# Changes to an antibody Fv against a death-on-curing family protein

The starting design was an antibody Fv modelled against a death-on-curing family protein from Bacillota. All structures and outcomes here were computed, and none was confirmed by experiment.

Target sequence: MTRYLTPEEIIAINLQVIREFSPNEQAGVRAPELLDSALNRPRQSVFGQDAYPTIYDKAAALFESLVQNHPFHNANKRTAFLALLQFLSYNGYTFMMEPKQAEDFVVDVVNHKYAFEEIVGALRRHAGRR

Starting design: VH: EVQLVESGGGLVQPGGSLRLSCAASGFTLRNYAMHWVRQAPGKGLEWVAYILSYFGLTSYADSVKGRFTISADTSKNTAYLQMNSLRAEDTAVYYCARVSDGNPNILNSNLEYWGQGTLVTVSS VL: DIQMTQSPSSLSASVGDRVTITCRASQSIIDHLAWYQQKPGKAPKLLIYSASSLQSGVPSRFSGSRSGTDFTLTISSLQPEDFATYYCQQGFTFFTITFGQGTKVEIK

Predicted starting complex, target first:
């Protein structure tokens, strides 16, 4: 059974990231509907079948939506990436990517350099079952 | 096997400085969150600081913020706690700890592996 | 900051007794709570994580439960080796943690 992030958990991630790394920036949710959309995308189904059938698909859907929807006032990139890592961890996956590579990956997704399936591919290459 | 070994404790005067080391083996330190936790004689556990080298993330308890700096040298697989402006209330055994397996379970705050601790005494 | 209020501060019990220790969070932490055992002169040992999950190698007489912001550690049948101090710890904020004040369990 897939464990999904709750709004409370991802909001806690955003608040802590702001507190520790950019305390002068406004924390919290800017657009609640866009946050709800991002958190529910991995759960979507069509005629009773998952739109995102694997953990990699679900993780990519969550991450892409958080990065691109900008649901928080600040720290959307960091929050999205930490949410991605937390989602993988909840579902028994590890994620290994060199720090510079990880930074470049996030920036490229923000800049729409990856199609959805390319995000999935990157996660498959860098995340595996524990 | 995962091992953590603290060192660098000792006797220091108020206002002085010490640097604690936490030498890690059996895992790549860069990929796991590391914590410092201290325990004053006869008292409970107090969280001090956190580092995840993978993201360059750090955080500190309010009681040490501005005085202590956590860092890591990933090439030596070692974490550090630089303690400045030491006070008598900083007297404690200092433990380093690593979060549980499940790398990069960086948001997991479950402290599965602990070192033996190193004693810091701040006294005139 | 999240405060963790642990009770009792100490208790005495006989071998075989059922022992409960409680920990209350000052706000919702969902299931982000761990329990530790510490014996004199030793580092703490993780017993329970995620409120109710038993850590590998921990005897099954230990269990954890949650009701809202109240968390309970239970030792179903106290053994002589369970003489120790127990700490709860919240990890809801992910980058920071807070410990309860501890509960010393003494064997009669």
């Amino acid at each position: 059974m897939t464990r999904y992030l709750t709004p409370e958990e991802i909001i806690a991630i955003n608040l802590q990231v702001i507190r520790e790394f950019s305390p002068n920036e406004q924390a919290g949710v800017r657009a609640p509907e866009l946050l709800d959309s991002a958190l529910n995308r991995p759960r979507q189904s069509v005629f009773g079948q998952d739109a995102y059938p694997t953990i990699y698909d679900k993780a990519a859907a969550l991450f892409e939506s958080l990065v691109q929807n900008h649901p928080f006032h600040n720290a959307n990139k960091r929050t999205a990436f930490l949410a991605l890592l937390q989602f993988l961890s909840y579902n028994g996956y590890t994620f290994m990517m060199e720090p510079k590579q990880a930074e470049d990956f996030v920036v490229d997704v923000v800049n729409h350099k990856y199609a959805f399936e390319e995000i999935v591919g990157a996660l498959r290459r860098h995340a595996g079952r524990r | 096997e995962v091992q953590l070994v603290e060192s660098g404790g000792g006797l220091v005067q108020p206002g002085g400085s010490l640097r604690l080391s936490c030498a890690a083996s059996g895992f790549t330190l860069r990929n796991y969150a590391m914590h410092w936790v201290r325990q004053a004689p006869g008292k409970g556990l107090e969280w001090v600081a956190y580092i995840l080298s993978y993201f360059g993330l750090t955080s500190y308890a309010d009681s040490v913020k501005g005085r202590f700096t956590i860092s890591a040298d990933t090439s030596k697989n070692t974490a550090y706690l630089q303690m400045n402006s030491l006070r008598a209330e900083d007297t404690a055994v200092y433990y380093c700890a690593r979060v549980s397996d499940g790398n990069p379970n960086i948001l997991n705050s479950n402290l599965e592996y602990w070192g033996q601790g190193t004693l810091v005494t701040v006294s005139s | 900051d999240i405060q963790m209020t642990q009770s009792p501060s100490s208790l005495s019990a006989s071998v075989g007794d059922r022992v409960t220790i409680t920990c209350r969070a000052s706000q919702s932490i969902i299931d982000h709570l761990a329990w530790y055992q510490q014996k004199p002169g030793k580092a703490p040992k993780l017993l329970i994580y995620s409120a109710s999950s038993l850590q590998s190698g921990v005897p099954s007489r230990f269990s954890g439960s949650r009701s809202g912001t109240d968390f309970t550690l239970t030792i179903s049948s106290l053994q002589p080796e369970d003489f120790a101090t127990y700490y709860c710890q919240q990890g809801f904020t992910f980058f920071t943690i807070t410990f309860g004040q501890g509960t010393k369990v003494e064997i009669k």

Numbering is sequential along each chain and follows no antibody scheme. The light chain lay along the target helix carrying E8, E9, A12, I13 and Q16. Heavy F55, P104 and I106 covered a hydrophobic patch around target L85, and heavy L57 rested on target F21. Heavy Y54 reached the target loop at M97 and P99, where heavy R30 formed a salt bridge with target E98. Each mutant was built on the working design, the best so far, and compared with it.

1. Heavy L107→I moved the branch point of a CDR-H3 leucine that touched target I13 and Q86. Computed against the working design, the outcome was flat for binding. Isoleucine kept Q86 and lost I13, suggesting that the I13 contact was dispensable here. Leucine stayed.

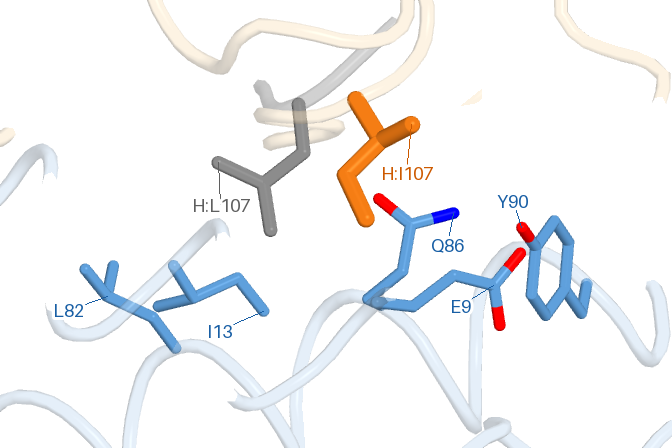
Heavy L107→I near target I13 and Q86, with the old side chain gray, the new one orange and target residues blue. Throughout, dashed lines are the polar contacts of just the one model drawn; the text counts only contacts that most of the models share.

2. Light F92→L replaced a CDR-L3 ring lying against target E8 and A12. With this change, binding was predicted to be better. Leucine touched only A12, while heavy Y54 gained contact with target E98, and heavy N103 met target F95 and hydrogen-bonded to target S89. A smaller hydrophobe may have let the whole Fv settle more favorably. The mutant became the working design.

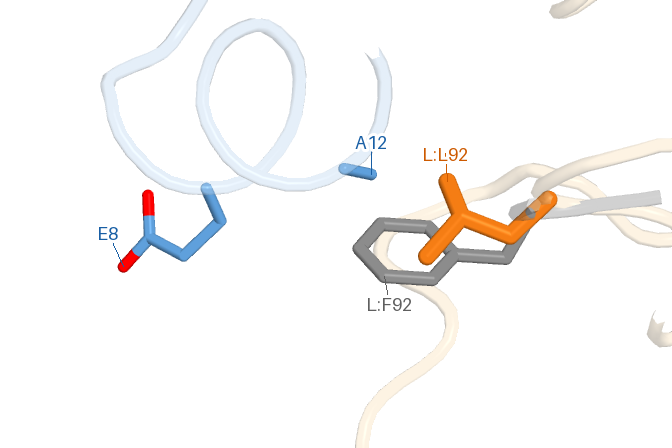
Light F92→L beside target E8 and A12.

3. Light I30→N put an amide in place of a CDR-L1 isoleucine resting on target E8 and E9. This mutant was predicted to bind less tightly than the working design. Asparagine hydrogen-bonded to target T6 and E9 and made a backbone hydrogen bond with E8. These bonds probably did not repay the lost nonpolar packing and the cost of stripping water from the amide. The change was dropped.

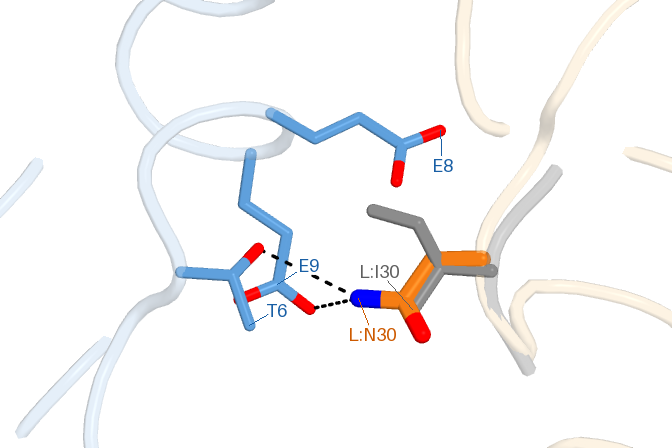
Light I30→N beside target T6, E8 and E9.

4. Light I30→H exchanged the same isoleucine, on target E8 and E9, for a polar ring. For this mutant, the modelled interface bound far worse. Histidine only grazed target T6, E8 and E9, so its flat ring apparently could not reproduce the fit of a branched aliphatic group. Isoleucine stayed.

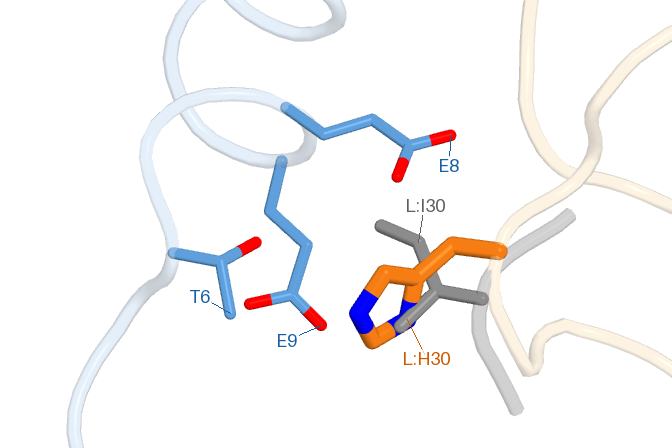
Light I30→H with target T6, E8 and E9.

5. Heavy L107→V shortened the leucine, which now touched target E9, I13 and Q86. The change yielded a binder predicted to be equivalent to the working design. The pose shifted, placing valine against target L85, Q86 and S89. Heavy D62 and K65 gained salt bridges to target R19 and E20, heavy Y54 traded target E98 and P99 for M96, and heavy F55 lost target L82. Gains and losses may have cancelled, and the change was not kept.

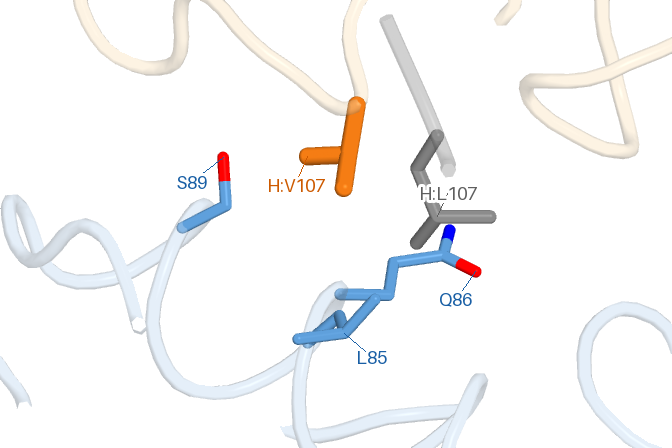
Heavy L107→V near target L85, Q86 and S89, with the old binder laid onto the new pose.

6. Heavy L57→T placed a shorter, more polar residue where a CDR-H2 leucine lay against target E20 and F21. The computed outcome was strongly negative for binding. The mutant could not be placed reliably on the target, so its contacts were unknown. Leucine's hydrophobic reach to F21 may have been an important anchor, and it was retained.

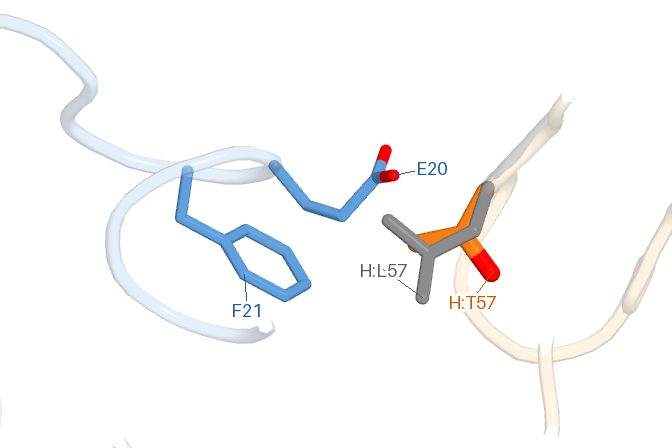
Heavy L57→T near target E20 and F21, with the mutant laid onto the earlier design's pose.

7. Heavy N108→Y enlarged a CDR-H3 residue that only brushed target Q86. With tyrosine there, binding was expected to be far poorer. The ring found no stable target contact and the pose shifted. Heavy Y54 lost target E98 and P99 and heavy F55 lost target L82, although contacts formed with target M96, R19 and E20. The bulk may have disturbed the loop, but the contacts did not establish this. Asparagine stayed.

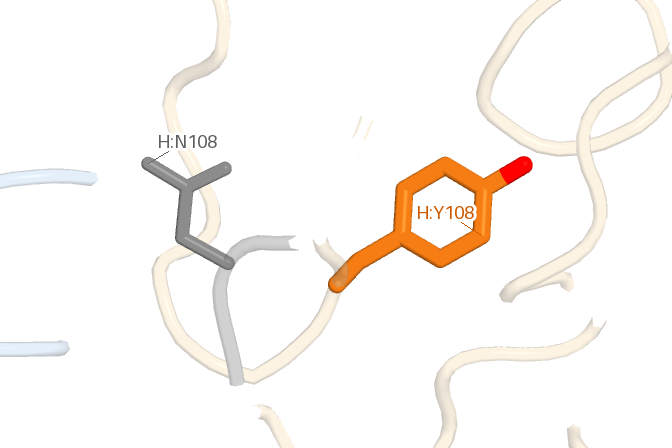
Heavy N108→Y, with no target residue close enough to be drawn.

8. Heavy L107→G removed the side chain that touched target E9, I13 and Q86. This mutant was predicted to bind about as tightly as the working design. Glycine made a backbone hydrogen bond to target S89, and the pose shifted with the same gains and losses elsewhere as for valine. Bulk here seemed unnecessary when the Fv could resettle. The change was not carried forward.

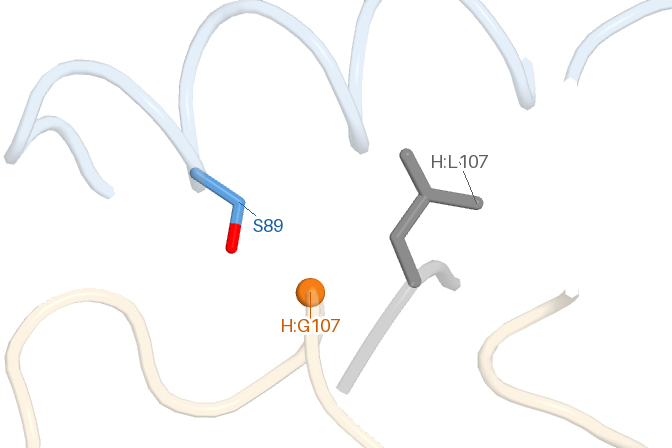
Heavy L107→G near target S89, with the old binder laid onto the new pose.

9. Light T93→Q lengthened a CDR-L3 residue that sat against target A12. For this mutant, the modelled interface bound worse. Glutamine lay against target Q16 instead. Heavy I106 lost its contact with Q16, heavy L57 lost target E20, and light H32 lost a hydrogen bond to target Y90. The longer side chain may have unsettled its neighbors, and threonine was retained.

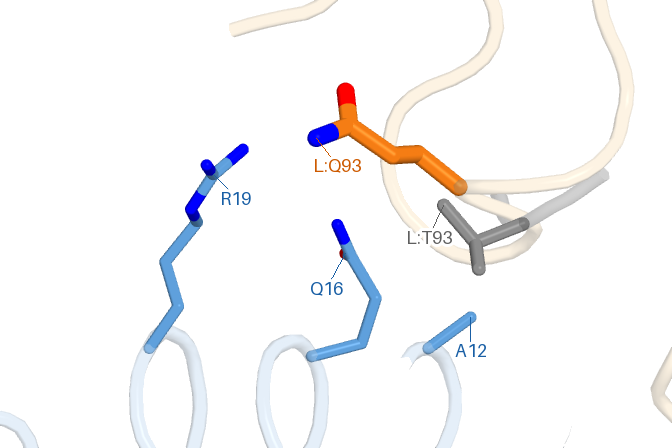
Light T93→Q among target A12, Q16 and R19.

10. Heavy Y54→L replaced a CDR-H2 tyrosine that hydrogen-bonded to the backbone of target M97 and leaned on E98 and P99. The change yielded a far looser predicted binder. Leucine only skimmed target F95, M97 and P99. The pose shifted, gaining polar contacts at target R19 and E20 but losing others, including heavy D101's hydrogen bond to target S89. Tyrosine's ring and hydroxyl probably secured the target loop together. The change was dropped.

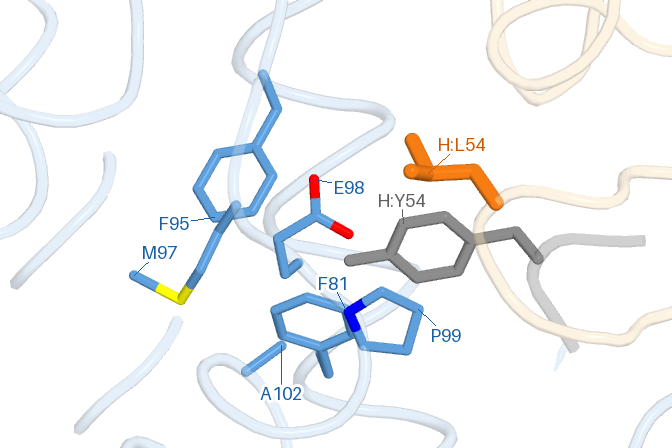
Heavy Y54→L near target F95, M97, E98 and P99.

11. Light I30→K brought a positive charge to the site where isoleucine touched target E8 and E9. Computed against the working design, the outcome was strongly negative for binding. No dependable pose emerged, so no new contacts could be assigned. Taken with asparagine and histidine, lysine suggested that compact nonpolar packing mattered here despite the acidic neighbors. Isoleucine stayed.

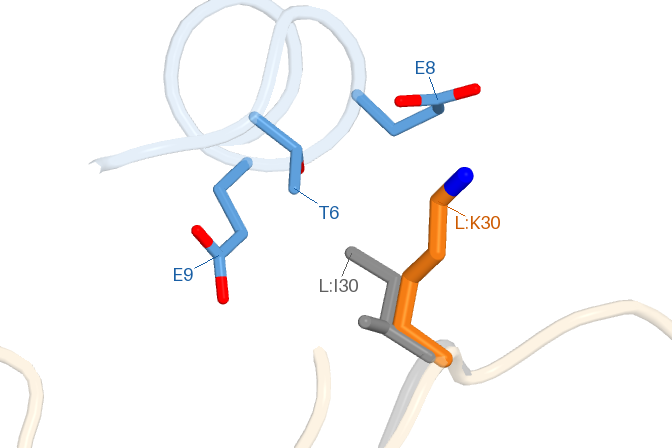
Light I30→K near target T6, E8 and E9, with the mutant laid onto the earlier design's pose.

12. Light F95→M swapped a CDR-L3 ring on target Q16 and R19 for a flexible chain. With this change, binding was predicted to be better. Methionine lay against target Q16 and E20 in a shifted pose. Target R19 gained a backbone hydrogen bond with heavy Y60 and a salt bridge with heavy D62. Heavy Y54 traded target E98 for M96, while heavy F55 and L57 lost target L82 and E20, respectively. Methionine may have fitted better among the long polar side chains; the D62 bridge alone was no explanation, having also appeared in flat and poorer mutants. This became the working design.

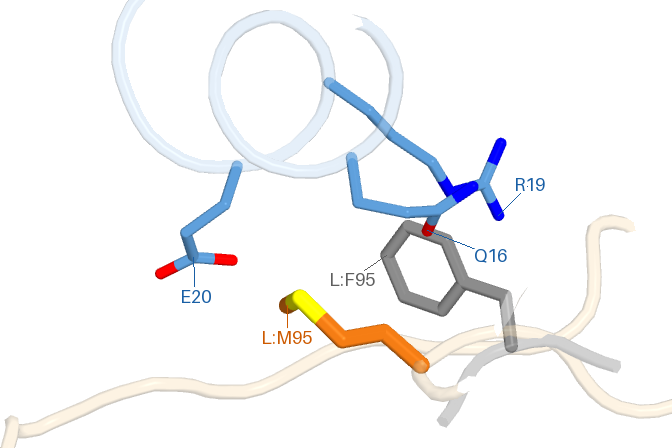
Light F95→M beside target Q16, R19 and E20.

13. Heavy L107→N put an amide where leucine touched target E9, I13 and Q86 and made a backbone hydrogen bond to Q86. This mutant was predicted to bind less tightly than the working design. Asparagine touched target Q86 and Y90 and hydrogen-bonded to Y90, but heavy N105 lost its hydrogen bond to Q86. Since even glycine had been tolerated, albeit in an earlier design, a disturbed polar network seemed a likelier cause than lost bulk. Leucine stayed.

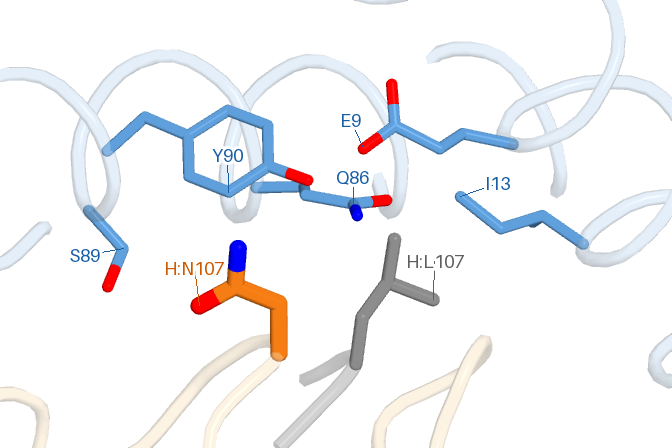
Heavy L107→N among target E9, I13, Q86, S89 and Y90.

14. Light T96→A trimmed a CDR-L3 threonine that hydrogen-bonded to target Q16 and touched R19. For this mutant, the modelled interface bound about the same. Alanine made a backbone hydrogen bond to Q16, light T93 gained contact with Q16, and light D1 formed a salt bridge with R19. These may have made up for the missing hydroxyl. The change was not kept.

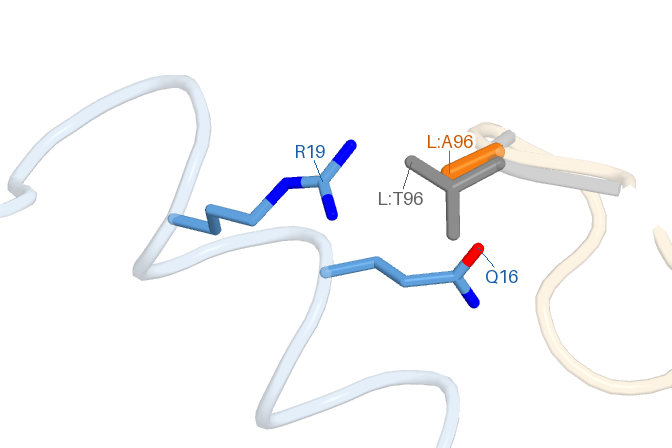
Light T96→A beside target Q16 and R19.

15. Heavy F55→Y added a hydroxyl to the CDR-H2 ring resting on target F81 and L85. The change yielded a tighter predicted binder. Tyrosine kept both contacts, while target Q16 gained packing from light T93 and backbone hydrogen bonds with light M95 and T96. The hydroxyl had no evident partner, so the local contacts did not explain the gain, though a subtle reseating of the Fv was possible. The change was carried forward.

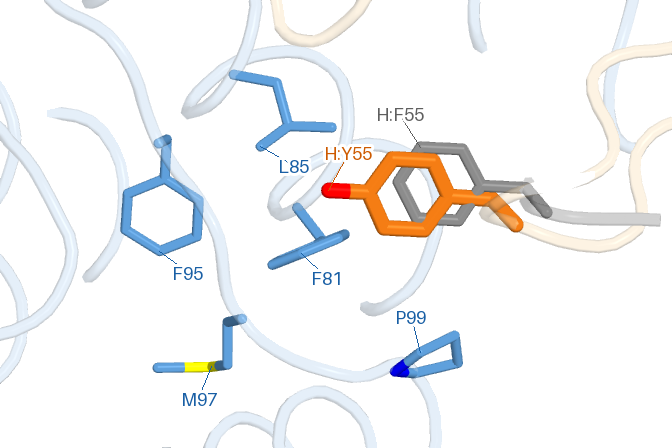
Heavy F55→Y near target F81, L85, F95, M97 and P99.

The best design overall carried light F92→L + light F95→M + heavy F55→Y. It was predicted to bind far better than the starting design, and its interface was modelled with confidence.

Final design: VH: EVQLVESGGGLVQPGGSLRLSCAASGFTLRNYAMHWVRQAPGKGLEWVAYILSYYGLTSYADSVKGRFTISADTSKNTAYLQMNSLRAEDTAVYYCARVSDGNPNILNSNLEYWGQGTLVTVSS VL: DIQMTQSPSSLSASVGDRVTITCRASQSIIDHLAWYQQKPGKAPKLLIYSASSLQSGVPSRFSGSRSGTDFTLTISSLQPEDFATYYCQQGLTFMTITFGQGTKVEIK

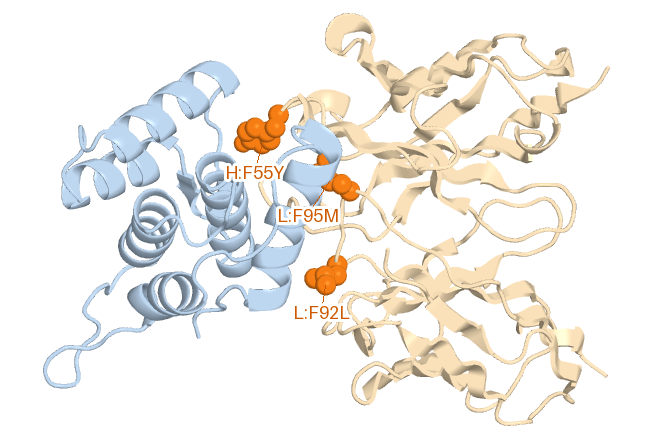
The whole final complex, with the target pale blue, the binder pale orange and the side chains that differ from the start as orange spheres.

Against this target, the predictions favored a heavy CDR-H2 with tyrosine at 54 on the target's M97 backbone and P99, tyrosine at 55 on target F81 and L85, and leucine at 57 on target F21. Along the target helix from E8 to E20, they favored nonaromatic hydrophobes on the light chain: isoleucine at 30, leucine at 92 and methionine at 95. Heavy P104 and I106, light F94 and salt bridges to target R19, E20, E98 and R130 also featured in the final interface, but were never tested directly. Heavy 107 tolerated other aliphatic residues or glycine, and light 96 tolerated alanine, without predicted gain.

The predictions disfavored polar or charged replacements at light 30, threonine at heavy 57, asparagine at heavy 107 and leucine at heavy 54, as well as the larger residues tried at heavy 108 and light 93. New hydrogen bonds or a complementary charge were not enough to justify replacing a well-seated hydrophobic side chain.